Q: Which residue stands out at this site?

A: A glutamate on a helix of the target, UPF0235 protein D8676_09925 from Alphaproteobacteria. Both chains of the starting antibody Fv converge on it.

Q: Here are the sequences, each chain numbered sequentially rather than by an antibody scheme.

Target: MTACYRTRPDGLDLFVRLTPKSSVEAIDGLQETADGATHLAVRVRPVPEKGAANAALEKLLAKRLGLPKRAVSVVAGSTSRLKTVRLTGDAAELAEAVDAAIRLAEQGKGR

Starting Fv: VH: QVQLVESGGGVVQPGRSLRLSCAASGFTFSKYLMHWVRQAPGKGLEWVALIFSKTGRKYYSDSVKGRFTISRDNSKNTLYLQLKSLRPDDTAVYYCVGRGYSSNLRNIYHWGQGTLVTVSS VL: DIQMTQSPSSLSASIGDRVTITCRASRHFISTFNWYQHKPGRAPKLLIYEATKLAAGVPSRFSGSGSGTDFTFTISSLQPEDFATYYCQQYFGGVLAFGGGTKVDIK

Predicted structure:
């Protein structure tokens, strides 16, 4: 299974499959799309209008990764369920933080 | 020369507290994620806690969550573990462990020699 | 939860014997898989990293194999200094997950 992110000099681009209008907000773990690409599956409550779902995604990821809100921004796929979220910071440490979020999500599934 | 030196172990009664320290030298401490790993007498190695370098984000095993606090001071090259509400089954040698998090450091683990904590009445 | 099943828990062997230890992870992650030697009073010593690669200075009688969830560690010809406890270890998402250990004693 390939990583759901790409490193950059000033951070990390995270590939997300967002499900809006959900009863819960959660990181669900890794998911392959039909083309074999790997995304982080995430659910948020807001409907997908006027950026509300994107803002909820940014807030959830900031909280779960221990980042300031300004360090998390949707940079591609603003009207698509497949999004690129840019994380600003030390790229290698961000990769470790994303891997920890994946582990915790997968640990929840095994319970 | 890479060194991790733990200190602060000793004999304490159940319910009491201890603070462990780990002094690092010979490598760039701020480029390492820092862990505590312990080994109870006659038992295997058990991961205890992790702290990130830049964000300071912390993770704990379920066995210690809520009782132990990991912290670090990058300016002093020092890792800490505050142990509270100690139980007899916390008796172990506690190891300081550093793991690099860049691509060329991810296979490098630095281990200390350990410090013994004994919790008995 | 990553669980590591290591077997056997102990074994007795003579100098010159081939020793084989197995480890099974409960889940497959994109992660590293390592083998350690541990002697009382000393820090654990990394022998094998990335399942198959010898750490610096480790004798070639030590080897590792396997992928996915099933891993094997072998000492081709046991030496006196090899009586120790051996651990498999997986790293993923900030957790150092260890097997239960295999104590190798002299017969």
């Amino acid at each position: 299974m390939t990583a759901c992110y790409r490193t950059r000099p000033d951070g990390l681009d995270l590939f997300v499959r967002l499900t809006p209008k959900s009863s819960v907000e959660a990181i669900d773990g890794l998911q392959e799309t039909a083309d074999g690409a790997t995304h982080l599956a995430v659910r948020v409550r807001p409907v997908p209008e006027k950026g509300a779902a994107n803002a909820a995604l940014e807030k959830l990821l900031a909280k779960r990764l221990g980042l300031p809100k300004r360090a998390v921004s949707v940079v591609a796929g603003s009207t698509s369920r497949l999004k690129t979220v840019r994380l600003t910071g030390d790229a290698a440490e961000l990769a470790e933080a994303v891997d920890a979020a994946i582990r915790l999500a997968e640990q929840g599934k095994g319970r | 020369q890479v060194q991790l030196v733990e200190s602060g172990g000793g004999v304490v009664q159940p319910g009491r507290s201890l603070r462990l320290s780990c002094a690092a030298s010979g490598f760039t401490f701020s480029k390492y994620l820092m862990h505590w790993v312990r080994q109870a007498p006659g038992k295997g190695l058990e991961w205890v806690a992790l702290i990130f370098s830049k964000t300071g984000r912390k993770y704990y095993s379920d066995s210690v969550k809520g009782r132990f606090t990991i912290s670090r001071d990058n300016s002093k090259n020092t890792l800490y573990l505050q142990l509270k509400s100690l139980r007899p089954d916390d008796t172990a040698v506690y190891y300081c462990v550093g793991r690099g998090y860049s691509s060329n450091l991810r296979n490098i683990y630095h281990w200390g020699q350990g410090t013994l904590v004994t919790v008995s009445s | 939860d990553i669980q590591m099943t290591q077997s056997p828990s102990s074994l007795s062997a003579s100098i010159g014997d081939r020793v084989t230890i197995t480890c099974r992870a409960s889940r497959h992650f994109i992660s590293t898989f390592n083998w350690y030697q541990h002697k009382p009073g000393r820090a654990p010593k990394l022998l094998i990293y990335e399942a198959t690669k010898l750490a610096a200075g480790v004798p070639s009688r030590f080897s590792g194999s396997g992928s996915g969830t099933d891993f094997t560690f072998t000492i081709s010809s046991l030496q006196p200094e090899d009586f120790a406890t051996y651990y498999c270890q997986q790293y993923f998402g900030g957790v150092l997950a260890f097997g239960g250990g295999t104590k190798v004693d002299i017969k």

How do they meet?

A: That glutamate, Glu96, forms a salt bridge with VH Arg99 and a hydrogen bond with VL Tyr91. CDR-H2 gathers around target Glu93, and CDR-L3 around target Arg103. Residues without VH or VL are the target's. All structures and outcomes here are computed estimates that only experiments could confirm.

Q: With the start as the baseline, what do VH Phe52Tyr and VH Tyr59Phe do in CDR-H2?

A: The variant ranks lower. VH Tyr52 keeps the ring against Glu93, Glu96 and Ala97 and adds hydrogen bonds to the target backbone, while VH Phe59 keeps Ala100 but loses Leu104. That nonpolar loss may outweigh the new bonds, though neither mutation is isolated.

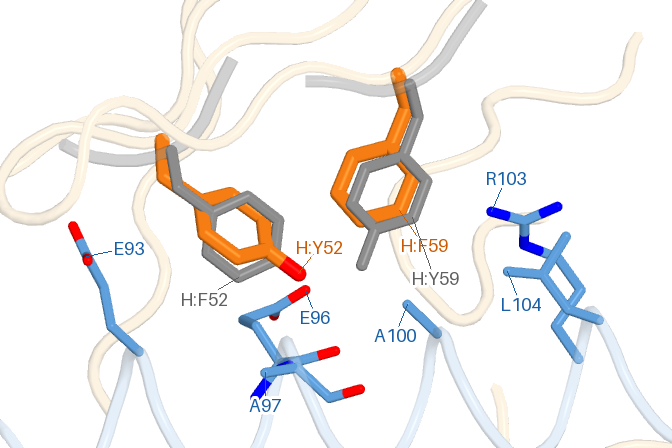
VH Phe52Tyr and VH Tyr59Phe near Glu93, Glu96, Ala97, Ala100 and Leu104, with old side chains gray, new ones orange and target residues blue. Here and below, any dashes link polar atoms that lie close in one sampled model; the text goes by what most predictions agree on, which may be fewer bonds.

Q: And VL Phe92Ser, in CDR-L3?

A: It is predicted to be harmful. The phenyl ring lies against Asp99, Ile102 and Arg103, whereas serine offers only a backbone hydrogen bond to Arg103. A small polar side chain may be a poor partner for the nonpolar parts of those residues.

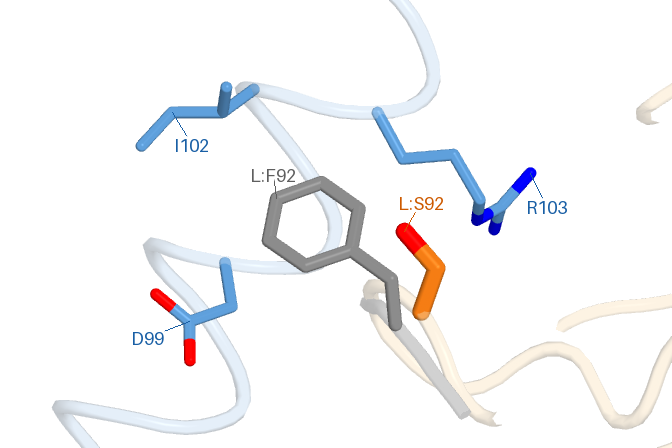
VL Phe92Ser beside Asp99, Ile102 and Arg103.

Q: What about VH Ser53Phe with VL Tyr91Phe?

A: Together they rank far lower. VH Phe53 keeps the backbone bond to Glu93 and leans on Asp90 and Glu93, while neighbouring VH Lys54 stops resting on either. VL Phe91 lacks the hydroxyl that bonds to Glu96. Both mutations make the surroundings of acidic groups less polar, which plausibly costs.

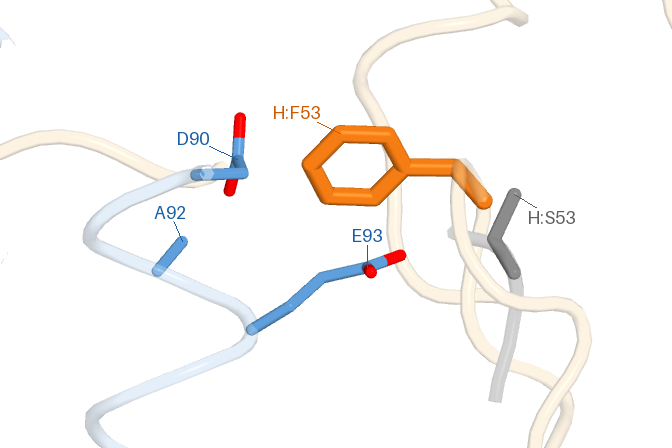
VH Ser53Phe near Asp90, Ala92 and Glu93.

Q: How do VL Phe92Tyr and VL Gly93Ala fare?

A: The pair is predicted to be very harmful. The model cannot place the Fv reliably, so new contacts are unknown. In the baseline, the VL Gly93 backbone bonds to Arg103. Glycine may permit a loop shape that alanine resists, but the tyrosine could equally be responsible.

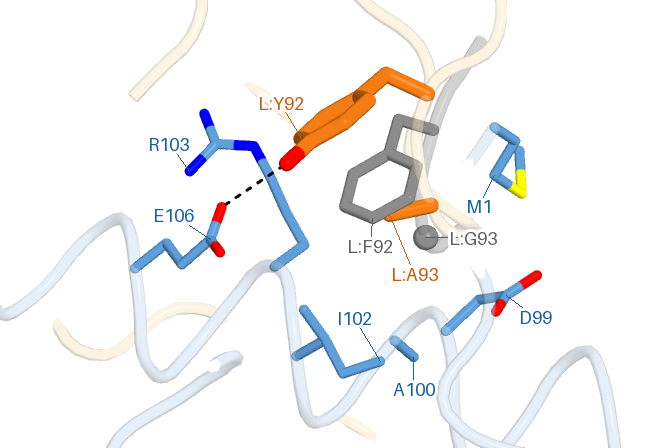
VL Phe92Tyr and VL Gly93Ala near Asp99, Ile102 and Arg103.

Q: What happens with VH Phe52Leu and VH Thr55Val?

A: This variant ranks lower. VH Leu52 still meets Glu93 and Ala97 but no longer Glu96, perhaps because it lacks the ring's broad face. VH Val55 retains the backbone bond to Glu93 and gains contact with Gly66 and Leu67, while VH Lys54 loses its side-on contact with Asp90 and Glu93.

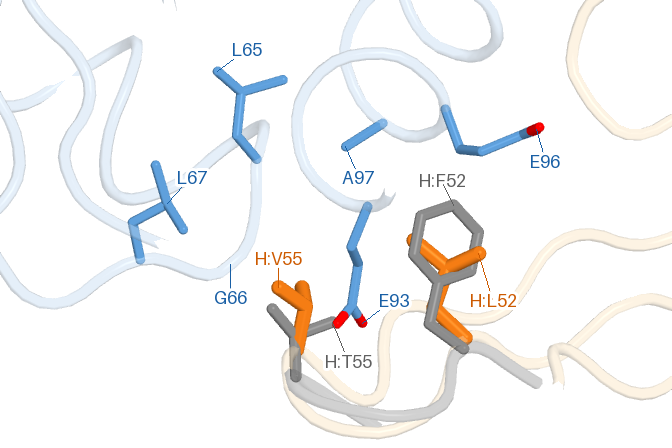
VH Phe52Leu and VH Thr55Val near Gly66, Leu67, Glu93, Glu96 and Ala97.

Q: And VH Leu33Ile in CDR-H1 with VL Ile30Val in CDR-L1?

A: They rank far below the baseline. VH residue 33 still touches Glu96 and VL residue 30 still touches Met1, so the contacts do not explain the drop.

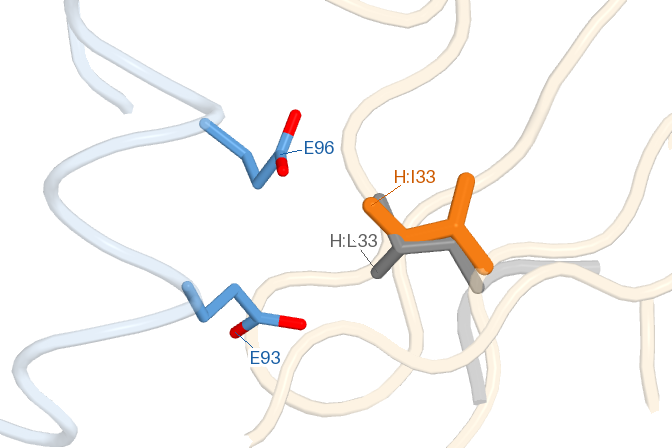
VH Leu33Ile beside Glu93 and Glu96.

Q: What follows from VL Phe92Pro with VL Val95Ile?

A: A large fall in rank, with no dependable model of the complex. Both original side chains rest on Arg103. Proline restricts the backbone and isoleucine adds bulk, so either might disturb how CDR-L3 holds that arginine.

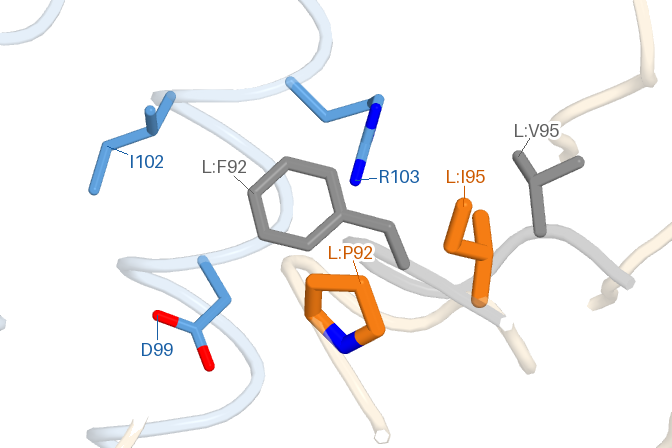
VL Phe92Pro and VL Val95Ile near Asp99, Ile102 and Arg103.

Q: How about VH Tyr59His alone?

A: It is predicted to be strongly harmful. Tyrosine covers Ala100 and Leu104, but histidine only grazes them and Arg103. Its smaller, more polar ring probably covers this hydrophobic patch poorly. The phenylalanine variant also loses Leu104, suggesting that reach matters.

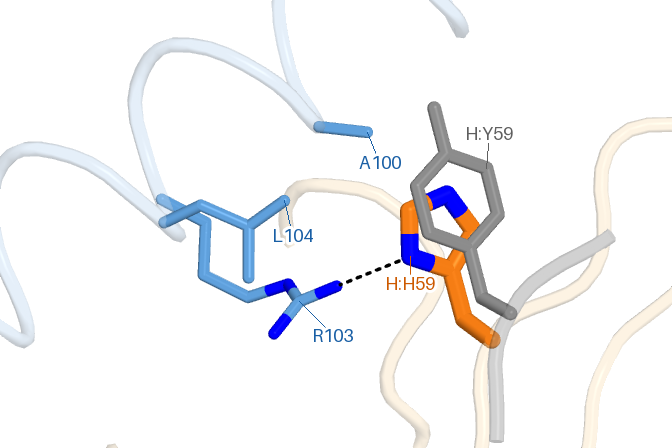
VH Tyr59His beside Ala100, Arg103 and Leu104.

Q: And VH Phe52Arg?

A: That ranks much lower. Despite the nearby glutamates, the arginine forms no salt bridge. It keeps only Ala97, and VH Ser53 loses its backbone bond to Glu93. The position seems to need a flat nonpolar face against the helix more than a complementary charge.

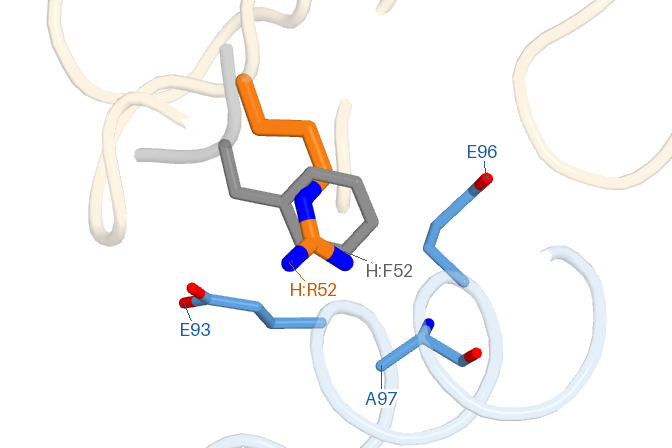
VH Phe52Arg beside Glu93, Glu96 and Ala97.

Q: What do VH Lys54Trp and VL Gly93Arg do?

A: They are predicted to be very harmful, and the binding arrangement becomes uncertain. Tryptophan removes a positive charge beside Asp90 and Glu93, while arginine adds bulk and like charge where the loop bonds to Arg103. Either could account for the result.

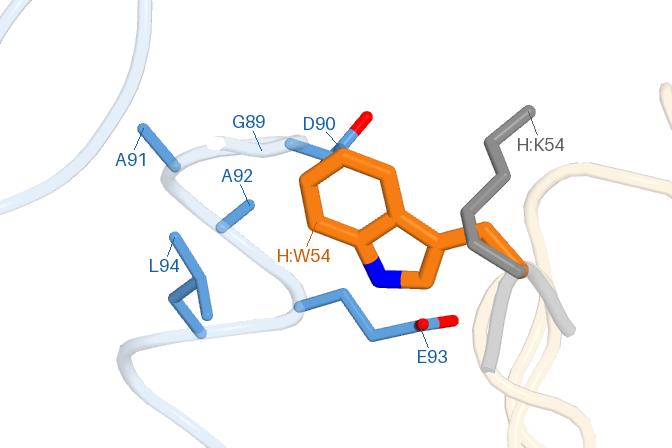
VH Lys54Trp near Asp90 and Glu93, with the variant overlaid on the earlier design's pose.

Q: What about VH Leu33Lys?

A: It ranks lower. Like leucine, the lysine lies against Glu96, and it adds a salt bridge. However, VH Arg99 loses its own bridge to Glu96, VH Tyr101 loses contact there, and VH Tyr59 leaves Leu104. Although polar contacts appear elsewhere, the lysine seems to displace the glutamate's existing partners.

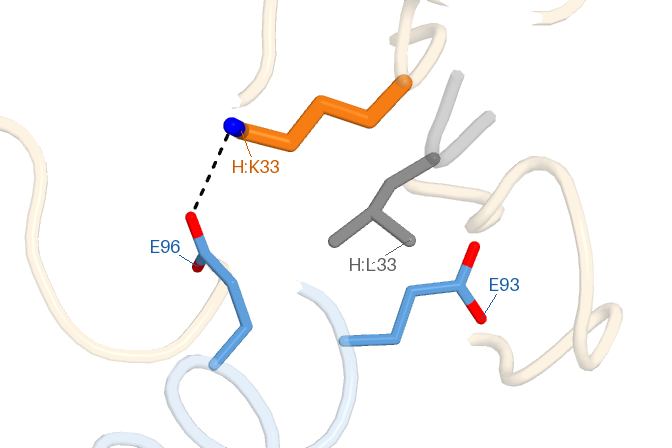
VH Leu33Lys beside Glu93 and Glu96.

Q: How do VL Arg27Lys and VL Phe92Val compare?

A: The variant ranks higher and becomes the baseline. The VL Arg27 salt bridge to Glu106 disappears, with lysine finding no lasting partner. VL Val92 merely brushes Arg103, giving up the ring's contact with Asp99 and Ile102. These losses do not explain the gain. Valine stays nonpolar, unlike serine, but neither mutation can be credited separately.

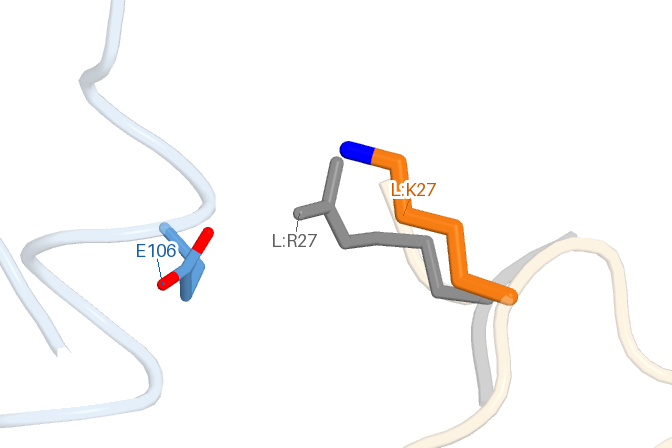
VL Arg27Lys near Glu106.

Q: From there, what about VH Arg106Ile in CDR-H3 with VL Val92Tyr?

A: The combination ranks far lower and yields no trustworthy placement. Beforehand, VH Arg106 only skims Ala92 and VL Val92 only skims Arg103, so little direct contact is at stake. Both variants with VL Tyr92 fare badly, though each carries another mutation.

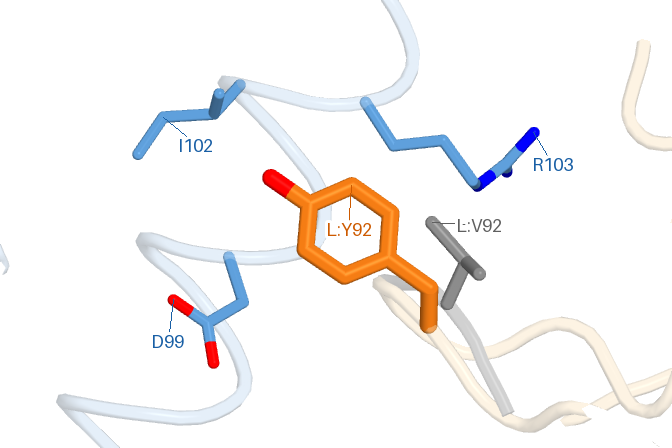
VL Val92Tyr beside Asp99, Ile102 and Arg103.

Q: And VH Ser53Lys with VH Arg99His?

A: These are predicted to be highly harmful, leaving the Fv's position unresolved. Histidine is shorter than arginine and mostly neutral, so it would struggle to preserve the Glu96 salt bridge. Lysine might also crowd the spot where the VH Ser53 backbone bonds to Glu93.

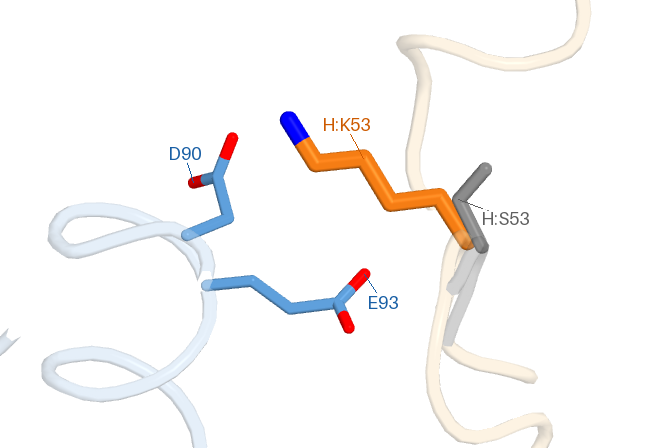
VH Ser53Lys near Asp90 and Glu93, with the variant overlaid on the earlier design's pose.

Q: What comes of VH Thr55Leu with VL Ile30Tyr?

A: They are predicted to be helpful, and both join the baseline. VH Leu55 keeps the backbone bond to Glu93 and nestles against Leu67 and Leu94, the latter untouched in the valine variant. VH Gly56 gains a backbone bond with Gly66, although VH Lys54 stops resting on Glu93. Where VL Ile30 only brushes Met1, tyrosine reaches target Leu30, Asp99 and Ile102. Both mutations plausibly bury more nonpolar surface, and their shares are unknown.

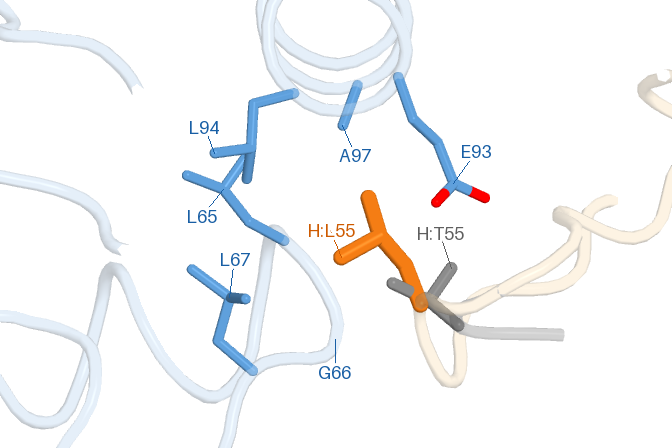
VH Thr55Leu near Gly66, Leu67, Glu93 and Leu94.

Q: And VH Arg57Leu, in CDR-H2?

A: It ranks higher and is carried forward. Arginine bonds to the Arg64 backbone and touches Leu65. Leucine gives up that bond but fits against Leu65, Gly66 and Ala97, and VL His28 gains a hydrogen bond to Glu106. This largely nonpolar surface probably suits leucine better, and removing a positive charge near Arg64 may also help.

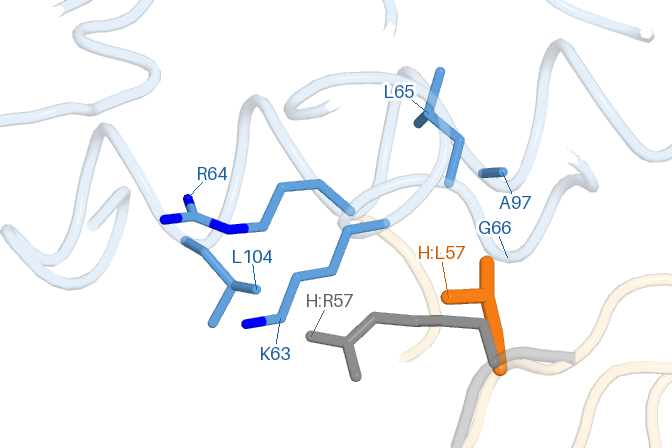
VH Arg57Leu near Arg64, Leu65, Gly66 and Ala97.

Q: Which design is best overall?

A: That last variant, which ranks far higher than the start and has a confidently predicted interface. It carries VH Thr55Leu and Arg57Leu, plus VL Arg27Lys, Ile30Tyr and Phe92Val.

Final Fv: VH: QVQLVESGGGVVQPGRSLRLSCAASGFTFSKYLMHWVRQAPGKGLEWVALIFSKLGLKYYSDSVKGRFTISRDNSKNTLYLQLKSLRPDDTAVYYCVGRGYSSNLRNIYHWGQGTLVTVSS VL: DIQMTQSPSSLSASIGDRVTITCRASKHFYSTFNWYQHKPGRAPKLLIYEATKLAAGVPSRFSGSGSGTDFTFTISSLQPEDFATYYCQQYVGGVLAFGGGTKVDIK

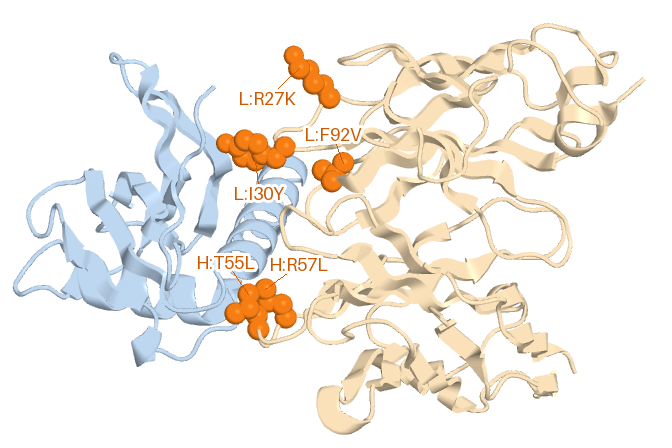
The whole final complex, with the target pale blue, the binder pale orange and side chains that differ from the start as orange spheres.

Q: So what does this target want from a binder?

A: The predictions favor preserving the partners of its acidic helix: VH Arg99 and VL Tyr91 for polar bonds to Glu96, VH Leu33 and VH Tyr101 alongside, and VH Phe52 lying against the helix. The backbone of VH residues 53 to 55 holds Glu93, while VH Lys54 pairs with Asp90.

Around that core, they favor hydrophobic coverage: leucines at VH 55 and 57 for the patch of Leu65, Leu67, Leu94 and Ala97, VH Tyr59 over Ala100 and Leu104, and VL Tyr30 toward target Leu30 and Ile102. At Arg103, they favor a compact CDR-L3 with VL Val92, Gly93 and Val95. The evidence is firmest at VH 33, 52, 57 and 59, where single mutations isolate an effect.

They disfavor positive charges at VH 33 or 52, histidine at VH 59 and serine at VL 92. Less certainly, since those mutations come in pairs, they suggest avoiding tyrosine or proline at VL 92, bulk at VH 53 and any replacement of VL Gly93.